The target is a germin-like protein from Mesangiospermae, and the binder is a 64-residue minibinder.

Target sequence: MRPLVNSPPPTNFTVTKATMAEFPALNGQSVSYAVLEYPAGSVNPPHTHPRAAELLFLTYGILEVGFLDTTNKLFTRRLQAGDMFVFPKGLVHYQFNCAENDSAIAVSAFGSAAAGTVSVPSTVFATNIDDDVLAKSFKTDVDTIQKLKAGFQPKA
Starting binder sequence: SVALKFLIRLAAAAASLKAEGFSNKERREFFKKQLKRFAKNPEDPKNLKDFAKDFKELIKKKNS

The two are predicted to dock like this:
């Protein structure tokens, strides 16, 4: 069986987590950290951290970031090296390396030993939510939903 | 905490090295090295010592 043509591009985005599993001294400190590397043109797609706010420090490169509040207002900023940005707890947010041919490197601190991550594209299209529910939710047809889901299917 | 002190120094270095005209390659290599150590053990006091040593060497090299 040949997979459909429309595979999503692989995310080149890399996360190295420093949580209680890697560093037991963090246990009881209510903090954790991640190192984020963004190849040119890569995106950390819309996601949430249910249990913590995130403070991101950009150490190298440029990064376009944004979050949506509970009234669906979008807050964005273009960061350069040395900049910081706060993603409020539980809100949908993303980062995009808009550089044509250079990477970006950031480090984040989370106000929880285990902040959690809920990816919006993956949870919506790479799970078993019924096509009809999604078609109604996105005000579109089932064929469109199936094309989006096909983009998240693993390769053979 | 050690991790917080390290992150503050990283942020200050990120702004400073760009402003002082260090090349993209120099800055990228410096931060990748520091963050690789940080990811292994964010609370290791050696991260602060290694950061200070590498930063001093980078500054000395440019000023020579």
């Amino acid at each position: 069986m040949r997979p459909l043509v429309n595979s999503p591009p692989p995310t080149n985005f890399t996360v190295t987590k420093a949580t209680m599993a890697e560093f037991p001294a963090l246990n009881g400190q209510s903090v954790s950290y991640a190192v984020l590397e963004y190849p040119a043109g890569s995106v950390n797609p819309p996601h949430t951290h249910p249990r913590a706010a995130e403070l991101l420090f950009l150490t190298y490169g440029i990064l376009e970031v944004g979050f949506l509040d509970t009234t669906n207002k979008l807050f964005t900023r273009r960061l350069q090296a040395g900049d910081m940005f706060v993603f409020p707890k539980g809100l949908v947010h993303y980062q995009f390396n808009c550089a044509e041919n250079d990477s970006a490197i950031a480090v984040s601190a989370f106000g929880s030993a285990a902040a959690g991550t809920v990816s919006v594209p993956s949870t919506v299209f790479a799970t078993n939510i019924d096509d009809d529910v999604l078609a109604k939710s996105f005000k579109t047809d089932v064929d469109t939903i199936q094309k989006l889901k096909a983009g998240f299917q693993p390769k053979a | 905490s050690v991790a917080l002190k390290f992150l503050i120094r990283l942020a200050a270095a990120a702004a400073s090295l760009k402003a002082e005209g260090f090349s993209n390659k120099e800055r990228r290599e410096f931060f990748k090295k520091q963050l690789k150590r940080f990811a292994k053990n964010p609370e290791d006091p050696k991260n602060l010592k290694d950061f200070a040593k590498d930063f001093k060497e980078l500054i000395k090299k440019k000023n020579s």

No binding has been measured for anything in this document; the structures and the effects alike are computed predictions.

## Mutant 1: K32→R

K32 sits on the binder's second helix, where it packs against the target's I105. The replacement keeps the positive charge but brings a larger, flatter head group. Is K32→R deleterious to binding of the target?

Prediction: No, it is neutral. In the model, R32 hydrogen-bonds to the backbone of the target's P8, packs on P9 and E37, and forms a salt bridge with E37. The opposite charges suit each other, yet the contacts don't explain why this brings no predicted gain. The working design keeps K32.

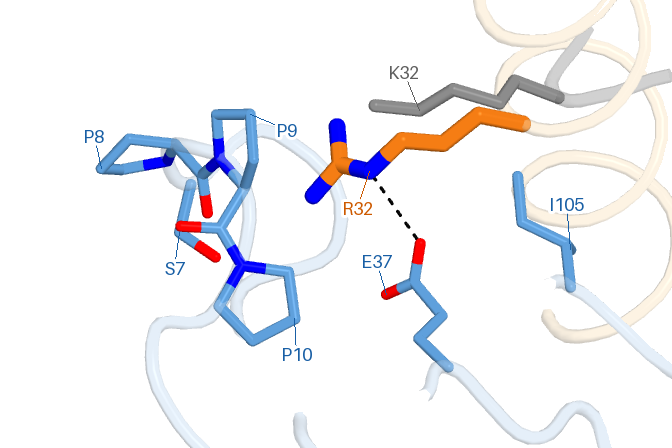
K32→R on the binder, with the old side chain in gray, the new one in orange, and the target's S7, P8, P9, P10, E37 and I105 in blue. The close-ups each come from a single predicted structure, whose polar contacts are dashed; the text goes by what most predictions agree on, which may be fewer bonds.

## Mutant 2: A39→H

A39 is a small residue further along helix 2, resting against the target's T16. Histidine puts a polar ring in its place. Categorise A39→H: affinity-enhancing, affinity-reducing, or affinity-neutral.

Prediction: Affinity-reducing, by a large margin. The modelling finds no placement of this mutant that can be trusted, so there are no new contacts to read. A likely reason is that a bulky polar ring suits this spot poorly. A39 stays.

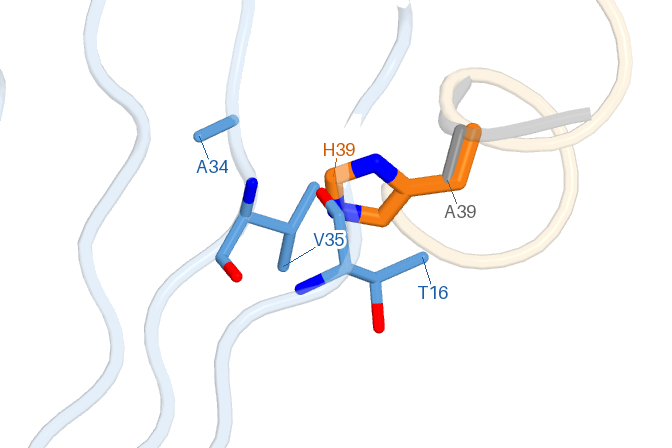
A39→H laid onto the working design's pose, near the target's T16, A34 and V35.

## Mutant 3: N24→E

N24, near the start of helix 2, packs on the target's Y60. Glutamate is slightly longer and carries a negative charge. Is N24→E tolerated without loss of affinity?

Prediction: No, affinity is lost, and the predicted drop is large. Again no reliable pose emerges. The target's D102, which already pairs with the binder's R28, lies close by, so a second negative charge here is probably repelled. N24 stays.

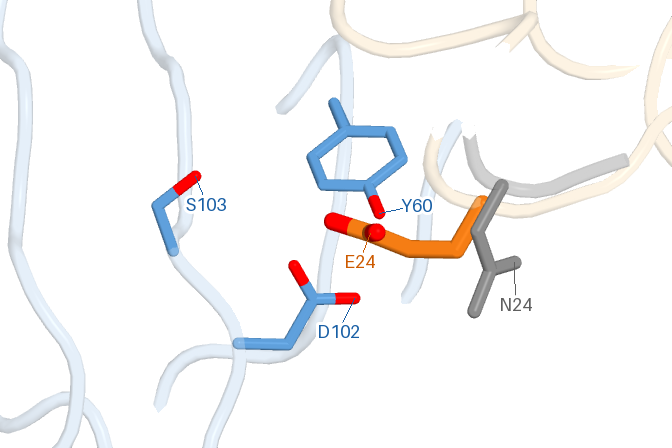
N24→E laid onto the working design's pose, near the target's Y60, D102 and S103.

## Mutant 4: L7→E/L10→R/F38→R

Three nonpolar residues become charged together. On helix 1, L7 packs on the target's Y33 and V107, and L10 on its T59. On helix 2, F38 also packs on Y33 and V107. Explain whether the L7→E/L10→R/F38→R variant gains or loses affinity for the target compared with the working design.

Prediction: It loses affinity, heavily. The model gives no dependable position for any of the three new side chains. Charged groups are likely to be costly against a largely nonpolar patch, but this mutant cannot show which replacement does the most harm. All three are dropped.

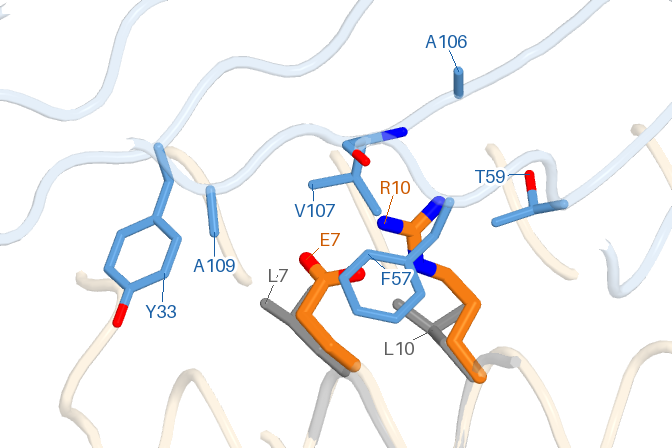
L7→E and L10→R laid onto the working design's pose, near the target's Y33, F57, T59, A106, V107 and A109.

## Mutant 5: A11→M

A11 lies in the middle of helix 1 and packs on the target's F57 with only a methyl group. Methionine is much longer and still nonpolar. Is A11→M deleterious to binding of the target?

Prediction: No; it is advantageous. M11 keeps the contact with F57 and also packs on the target's G82 and D83. The probable reason is size: a longer nonpolar side chain covers more of the surface. M11 joins the working design.

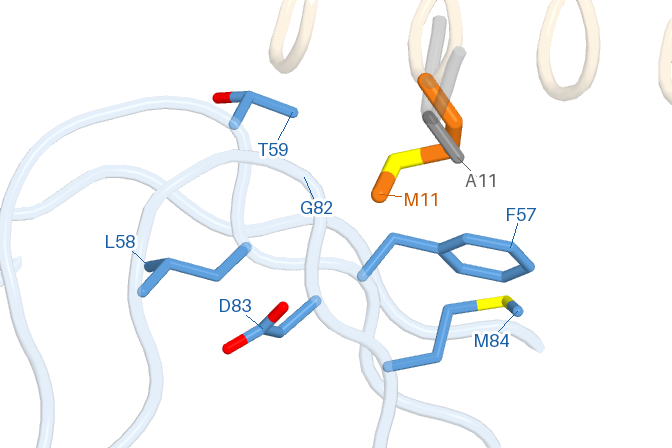
A11→M beside the target's F57, L58, T59, G82, D83 and M84.

## Mutant 6: A3→V/R28→W/A39→F

A3, at the start of helix 1, packs on the target's Y33. R28, on helix 2, hydrogen-bonds to Y60, packs on it, and forms a salt bridge with D102. A39 makes only light contact with T16, K17, A18 and V35. Categorise A3→V/R28→W/A39→F: affinity-enhancing, affinity-reducing, or affinity-neutral.

Prediction: Affinity-reducing, and strongly so. No convincing pose is found. Tryptophan has no charge to offer D102, which may be part of the problem, but the three replacements arrive together and none can be blamed alone. The working design is unchanged.

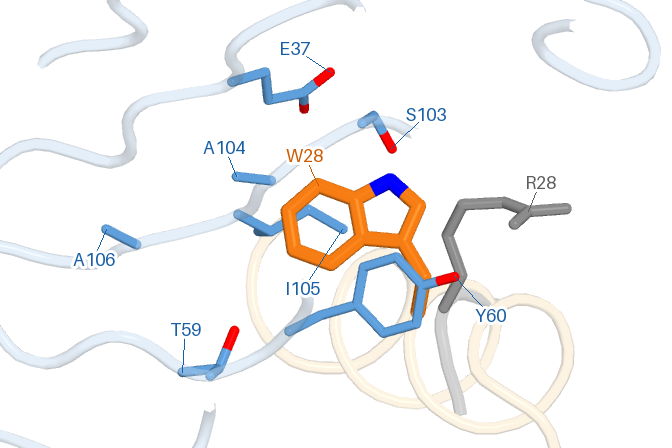
R28→W from this mutant, laid onto the working design's pose near the target's E37, T59, Y60, S103, A104, I105 and A106.

## Mutant 7: R28→Q

Here R28 changes by itself. Its hydrogen bond and packing on the target's Y60, and its salt bridge with D102, are all at stake. Glutamine is polar but uncharged. Is R28→Q tolerated without loss of affinity?

Prediction: No, affinity is lost, again by a wide margin. The mutant has no pose worth trusting. Glutamine can still hydrogen-bond, but it cannot form a salt bridge, so the missing positive charge opposite D102 is the likeliest reason. R28 stays.

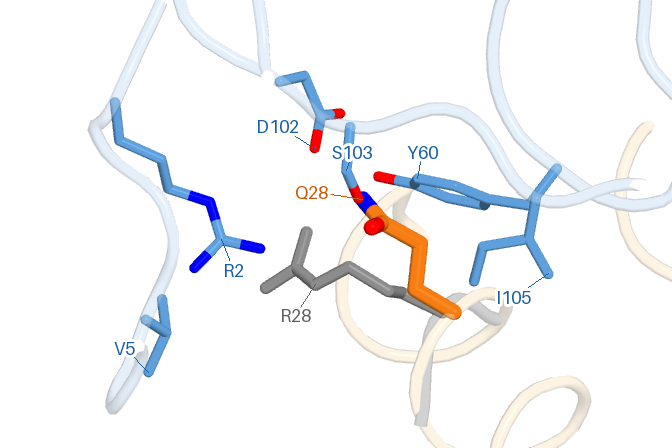
R28→Q laid onto the working design's pose, near the target's R2, V5, Y60, D102, S103 and I105.

## Mutant 8: A15→V/K18→T/N24→F

A15 and K18 sit towards the end of helix 1: A15 lightly brushes the target's A81 and G82, while K18 hydrogen-bonds to Q80. On helix 2, N24 packs on Y60 and also hydrogen-bonds to it through its own backbone. Explain whether the A15→V/K18→T/N24→F variant gains or loses affinity for the target compared with the working design.

Prediction: It loses affinity, and the predicted loss is large. The complex cannot be placed with confidence. Threonine is shorter than lysine and uncharged, and phenylalanine lacks asparagine's polar group; either change could matter, but the mutant does not separate them. All three are dropped.

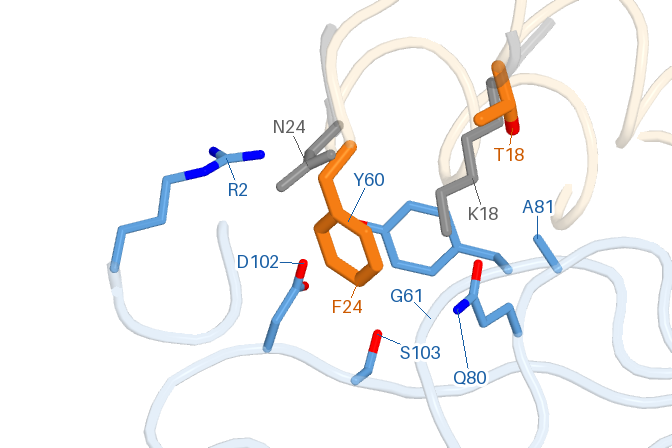
K18→T and N24→F laid onto the working design's pose, near the target's R2, Y60, G61, Q80, A81, D102 and S103.

## Mutant 9: F38→L

F38 packs on the target's Y33 and V107 from helix 2. Leucine is also nonpolar, but smaller and without a ring. Is F38→L deleterious to binding of the target?

Prediction: Yes, deleterious, and severely. L38 only grazes V107 and no longer reaches Y33. Elsewhere on the binder, M11 picks up the target's M84 while L10 loses its packing on T59. Leucine is probably too small to fill the space the aromatic ring occupies. F38 stays.

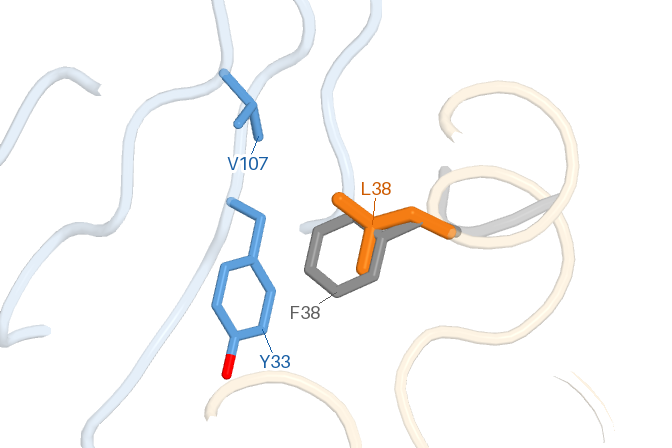
F38→L beside the target's Y33 and V107.

## Mutant 10: F31→I

F31, also on helix 2, packs on the target's T59. Isoleucine is nonpolar and more compact. Categorise F31→I: affinity-enhancing, affinity-reducing, or affinity-neutral.

Prediction: Affinity-reducing, to a large degree. The contacts do not explain it: I31 still packs on T59 and even adds Y60. Loss of the aromatic ring is a possible cause, no more than that. F31 stays.

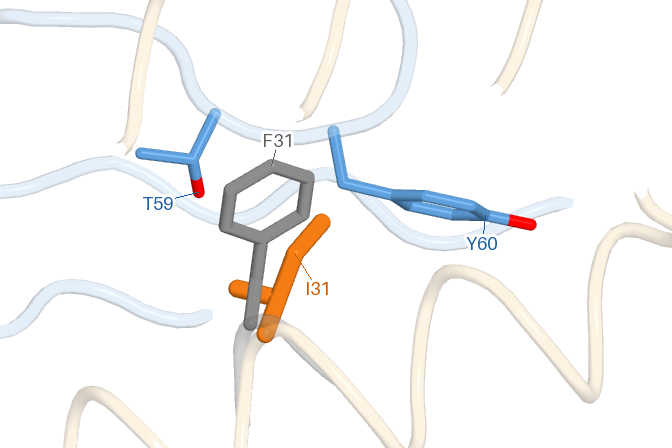
F31→I beside the target's T59 and Y60.

## Mutant 11: K32→R

This replacement returns, now with M11 in place. K32 still packs only on the target's I105. Is K32→R tolerated without loss of affinity?

Prediction: Yes, and affinity even improves. R32 hydrogen-bonds to the backbone of the target's S7 and P8, packs on P9 and E37, and forms a salt bridge with E37; A39 also packs on T16. Pairing with the negative charge of E37 is the likely benefit, though why it counts here and not in the first mutant is unclear. R32 joins the working design.

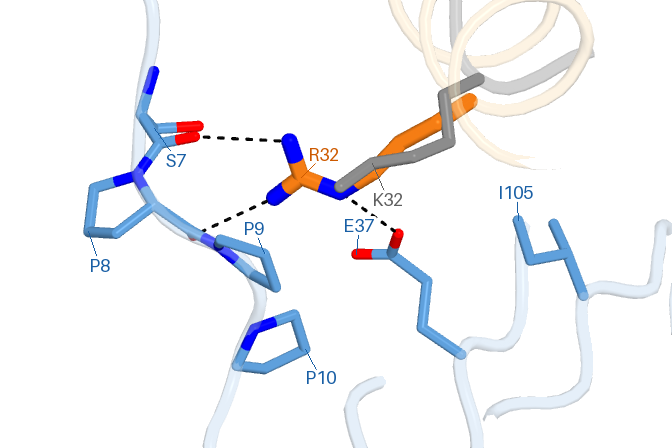
K32→R in the design carrying M11, near the target's S7, P8, P9, P10, E37 and I105.

## Mutant 12: R27→K

R27 sits on helix 2, one position before R28, and packs on the target's Y60. Lysine keeps the charge with a smaller head group. Explain whether the R27→K variant gains or loses affinity for the target compared with the working design.

Prediction: It loses affinity, plainly though not drastically. K27 still packs on Y60, so the listed contacts do not account for the drop. As the charge is unchanged, arginine's larger head group may simply cover the tyrosine better. R27 stays.

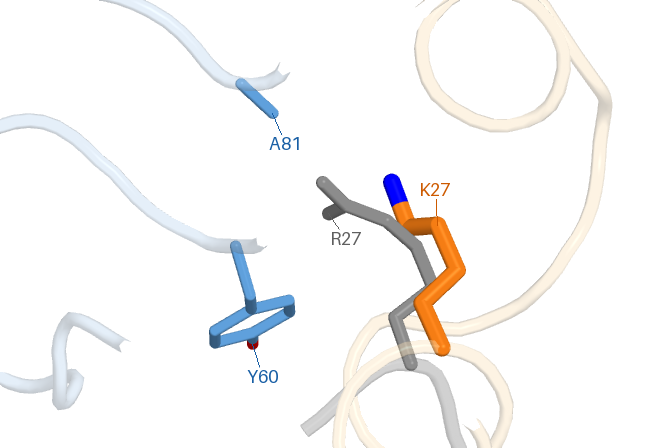
R27→K beside the target's Y60 and A81.

## Mutant 13: K36→L/K40→E/S64→Q

On helix 2, K36 barely meets the target's S7 and K40 barely meets its F23. S64, the last residue of the chain, has no steady contact with the target. Is K36→L/K40→E/S64→Q deleterious to binding of the target?

Prediction: No; it is advantageous. L36 packs on the target's L4 and V5. E40 packs on L4, its side chain hydrogen-bonds to L4's backbone, and its own backbone hydrogen-bonds to T19. Q64 still touches nothing steadily. Around them, R32 gains a hydrogen bond to S7, P42 packs on M20, and A39 exchanges its packing on T16 for a backbone-to-backbone hydrogen bond with T19. Nonpolar leucine suits L4 and V5, which may be part of the gain, but the shares are not separated. All three replacements join the working design.

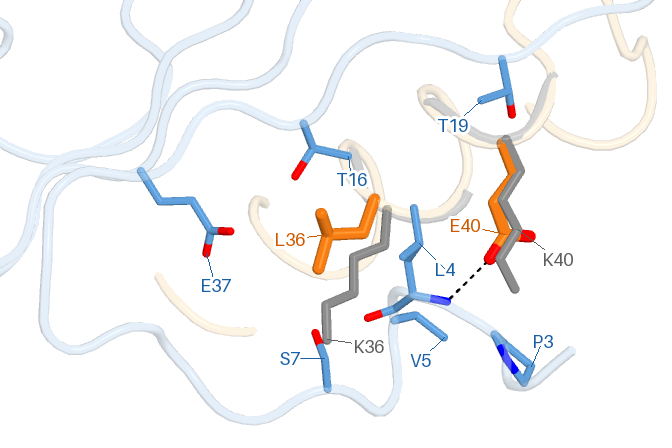
K36→L and K40→E near the target's P3, L4, V5, S7, T16, T19 and E37.

## Mutant 14: A15→K

A15 makes only light contact with the target's A81 and G82. Lysine is long and positively charged. Categorise A15→K: affinity-enhancing, affinity-reducing, or affinity-neutral.

Prediction: Affinity-neutral. K15 packs on G82, while the binder's P42 loses its contact with M20. One modest contact gained and another lost would fit a result with no clear change. A15 stays.

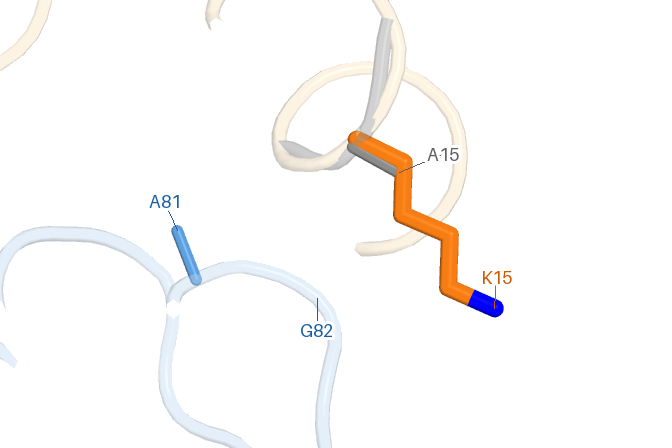
A15→K beside the target's A81 and G82.

## Mutant 15: A39→V

A39 now shares a backbone-to-backbone hydrogen bond with the target's T19. Valine is slightly larger and nonpolar. Is A39→V tolerated without loss of affinity?

Prediction: Yes, tolerated, with predicted affinity unchanged. V39 packs on the target's T16, K17, A18 and V35, but the hydrogen bond with T19 is no longer seen, nor is P42's contact with M20. The extra nonpolar packing may offset those losses. A39 stays.

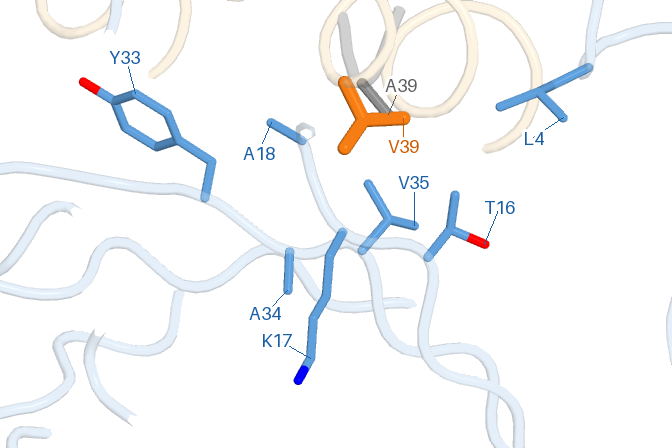
A39→V near the target's L4, T16, K17, A18, Y33, A34 and V35.

## Mutant 16: L10→M

L10, on helix 1, packs on the target's T59. Methionine is nonpolar too, but unbranched and more flexible. Explain whether the L10→M variant gains or loses affinity for the target compared with the working design.

Prediction: It loses affinity, to a plain degree. M10 still packs on T59, so the contact at this position explains nothing. Elsewhere, L36 gains T16, E40 stops packing on L4, and P42 loses M20. That last loss also appears in the two preceding neutral mutants, so it is unlikely to be the whole reason. L10 stays.

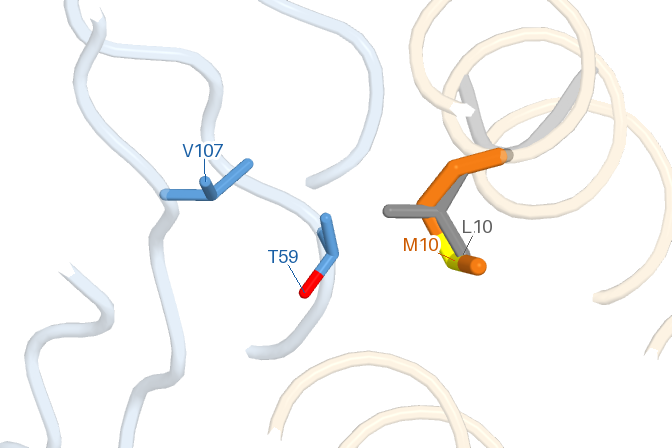
L10→M near the target's T59 and V107.

## Mutant 17: L10→M/Q34→Y/R37→I

L10 packs on the target's T59; Q34 and R37, both on helix 2, have no steady contact with the target. Is L10→M/Q34→Y/R37→I deleterious to binding of the target?

Prediction: Yes, deleterious, to a plain degree. M10 and Y34 make no steady contact, while I37 packs on the target's R2. E40 turns to R2, packing on it and forming a salt bridge, but gives up both its hydrogen bond and its packing at L4; L36 adds T16. L10→M is predicted to weaken binding by itself, so it probably contributes here; the other two cannot be judged. None is kept.

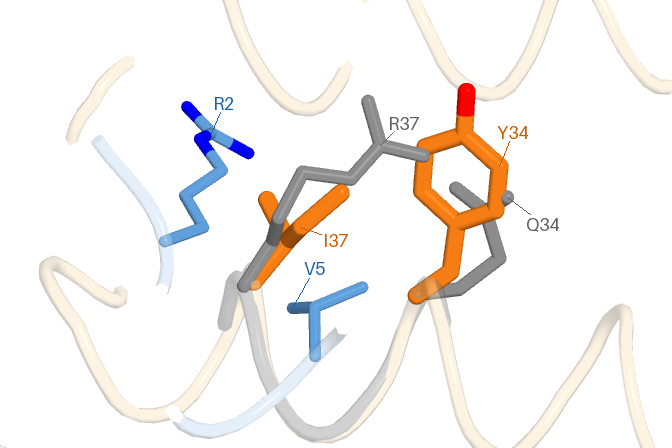
Q34→Y and R37→I near the target's R2 and V5.

## The final design

The best design overall is the working design after mutant 13, carrying A11→M, K32→R, K36→L, K40→E and S64→Q. It is predicted to bind far better than the start, with a confidently modelled interface.

Final binder sequence: SVALKFLIRLMAAAASLKAEGFSNKERREFFRKQLLRFAENPEDPKNLKDFAKDFKELIKKKNQ

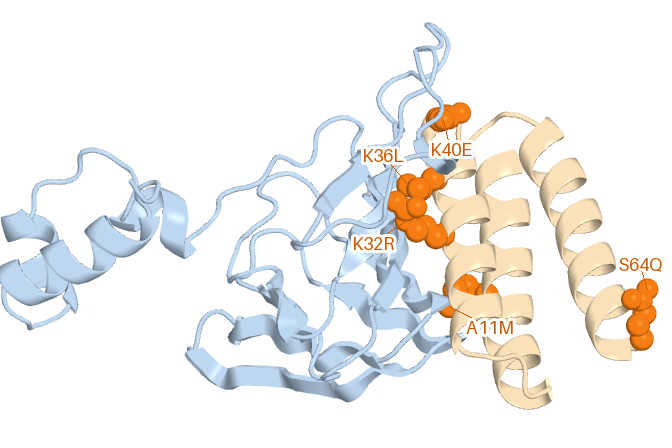
The whole final complex, with the target in pale blue, the binder in pale orange, and the side chains that differ from the start as orange spheres.

## What this target wants from a binder

The predictions favor a nonpolar core. F38 should stay aromatic against the target's Y33 and V107, since even leucine is predicted to cost a great deal. F31 should stay too, although its contacts do not show why. L10 is better as leucine than methionine, and position 11 rewards a long nonpolar side chain over F57 and G82. Charges placed across L7, L10 and F38 together are predicted to be ruinous, though their separate effects are unknown.

Around Y60 and D102, the predictions favor keeping R28 for its positive charge and R27 as arginine rather than lysine. N24 should not become negative; phenylalanine there has been tried only in company, so its own effect is open.

Towards the target's N-terminal stretch, arginine at 32 can pair with E37, with a predicted benefit that depends on the rest of the design. Leucine at 36 and glutamate at 40 suit L4 and its surroundings, but were tested only together. Position 39 accepts alanine or valine, and histidine is best avoided. Position 15 tolerates lysine without gaining from it.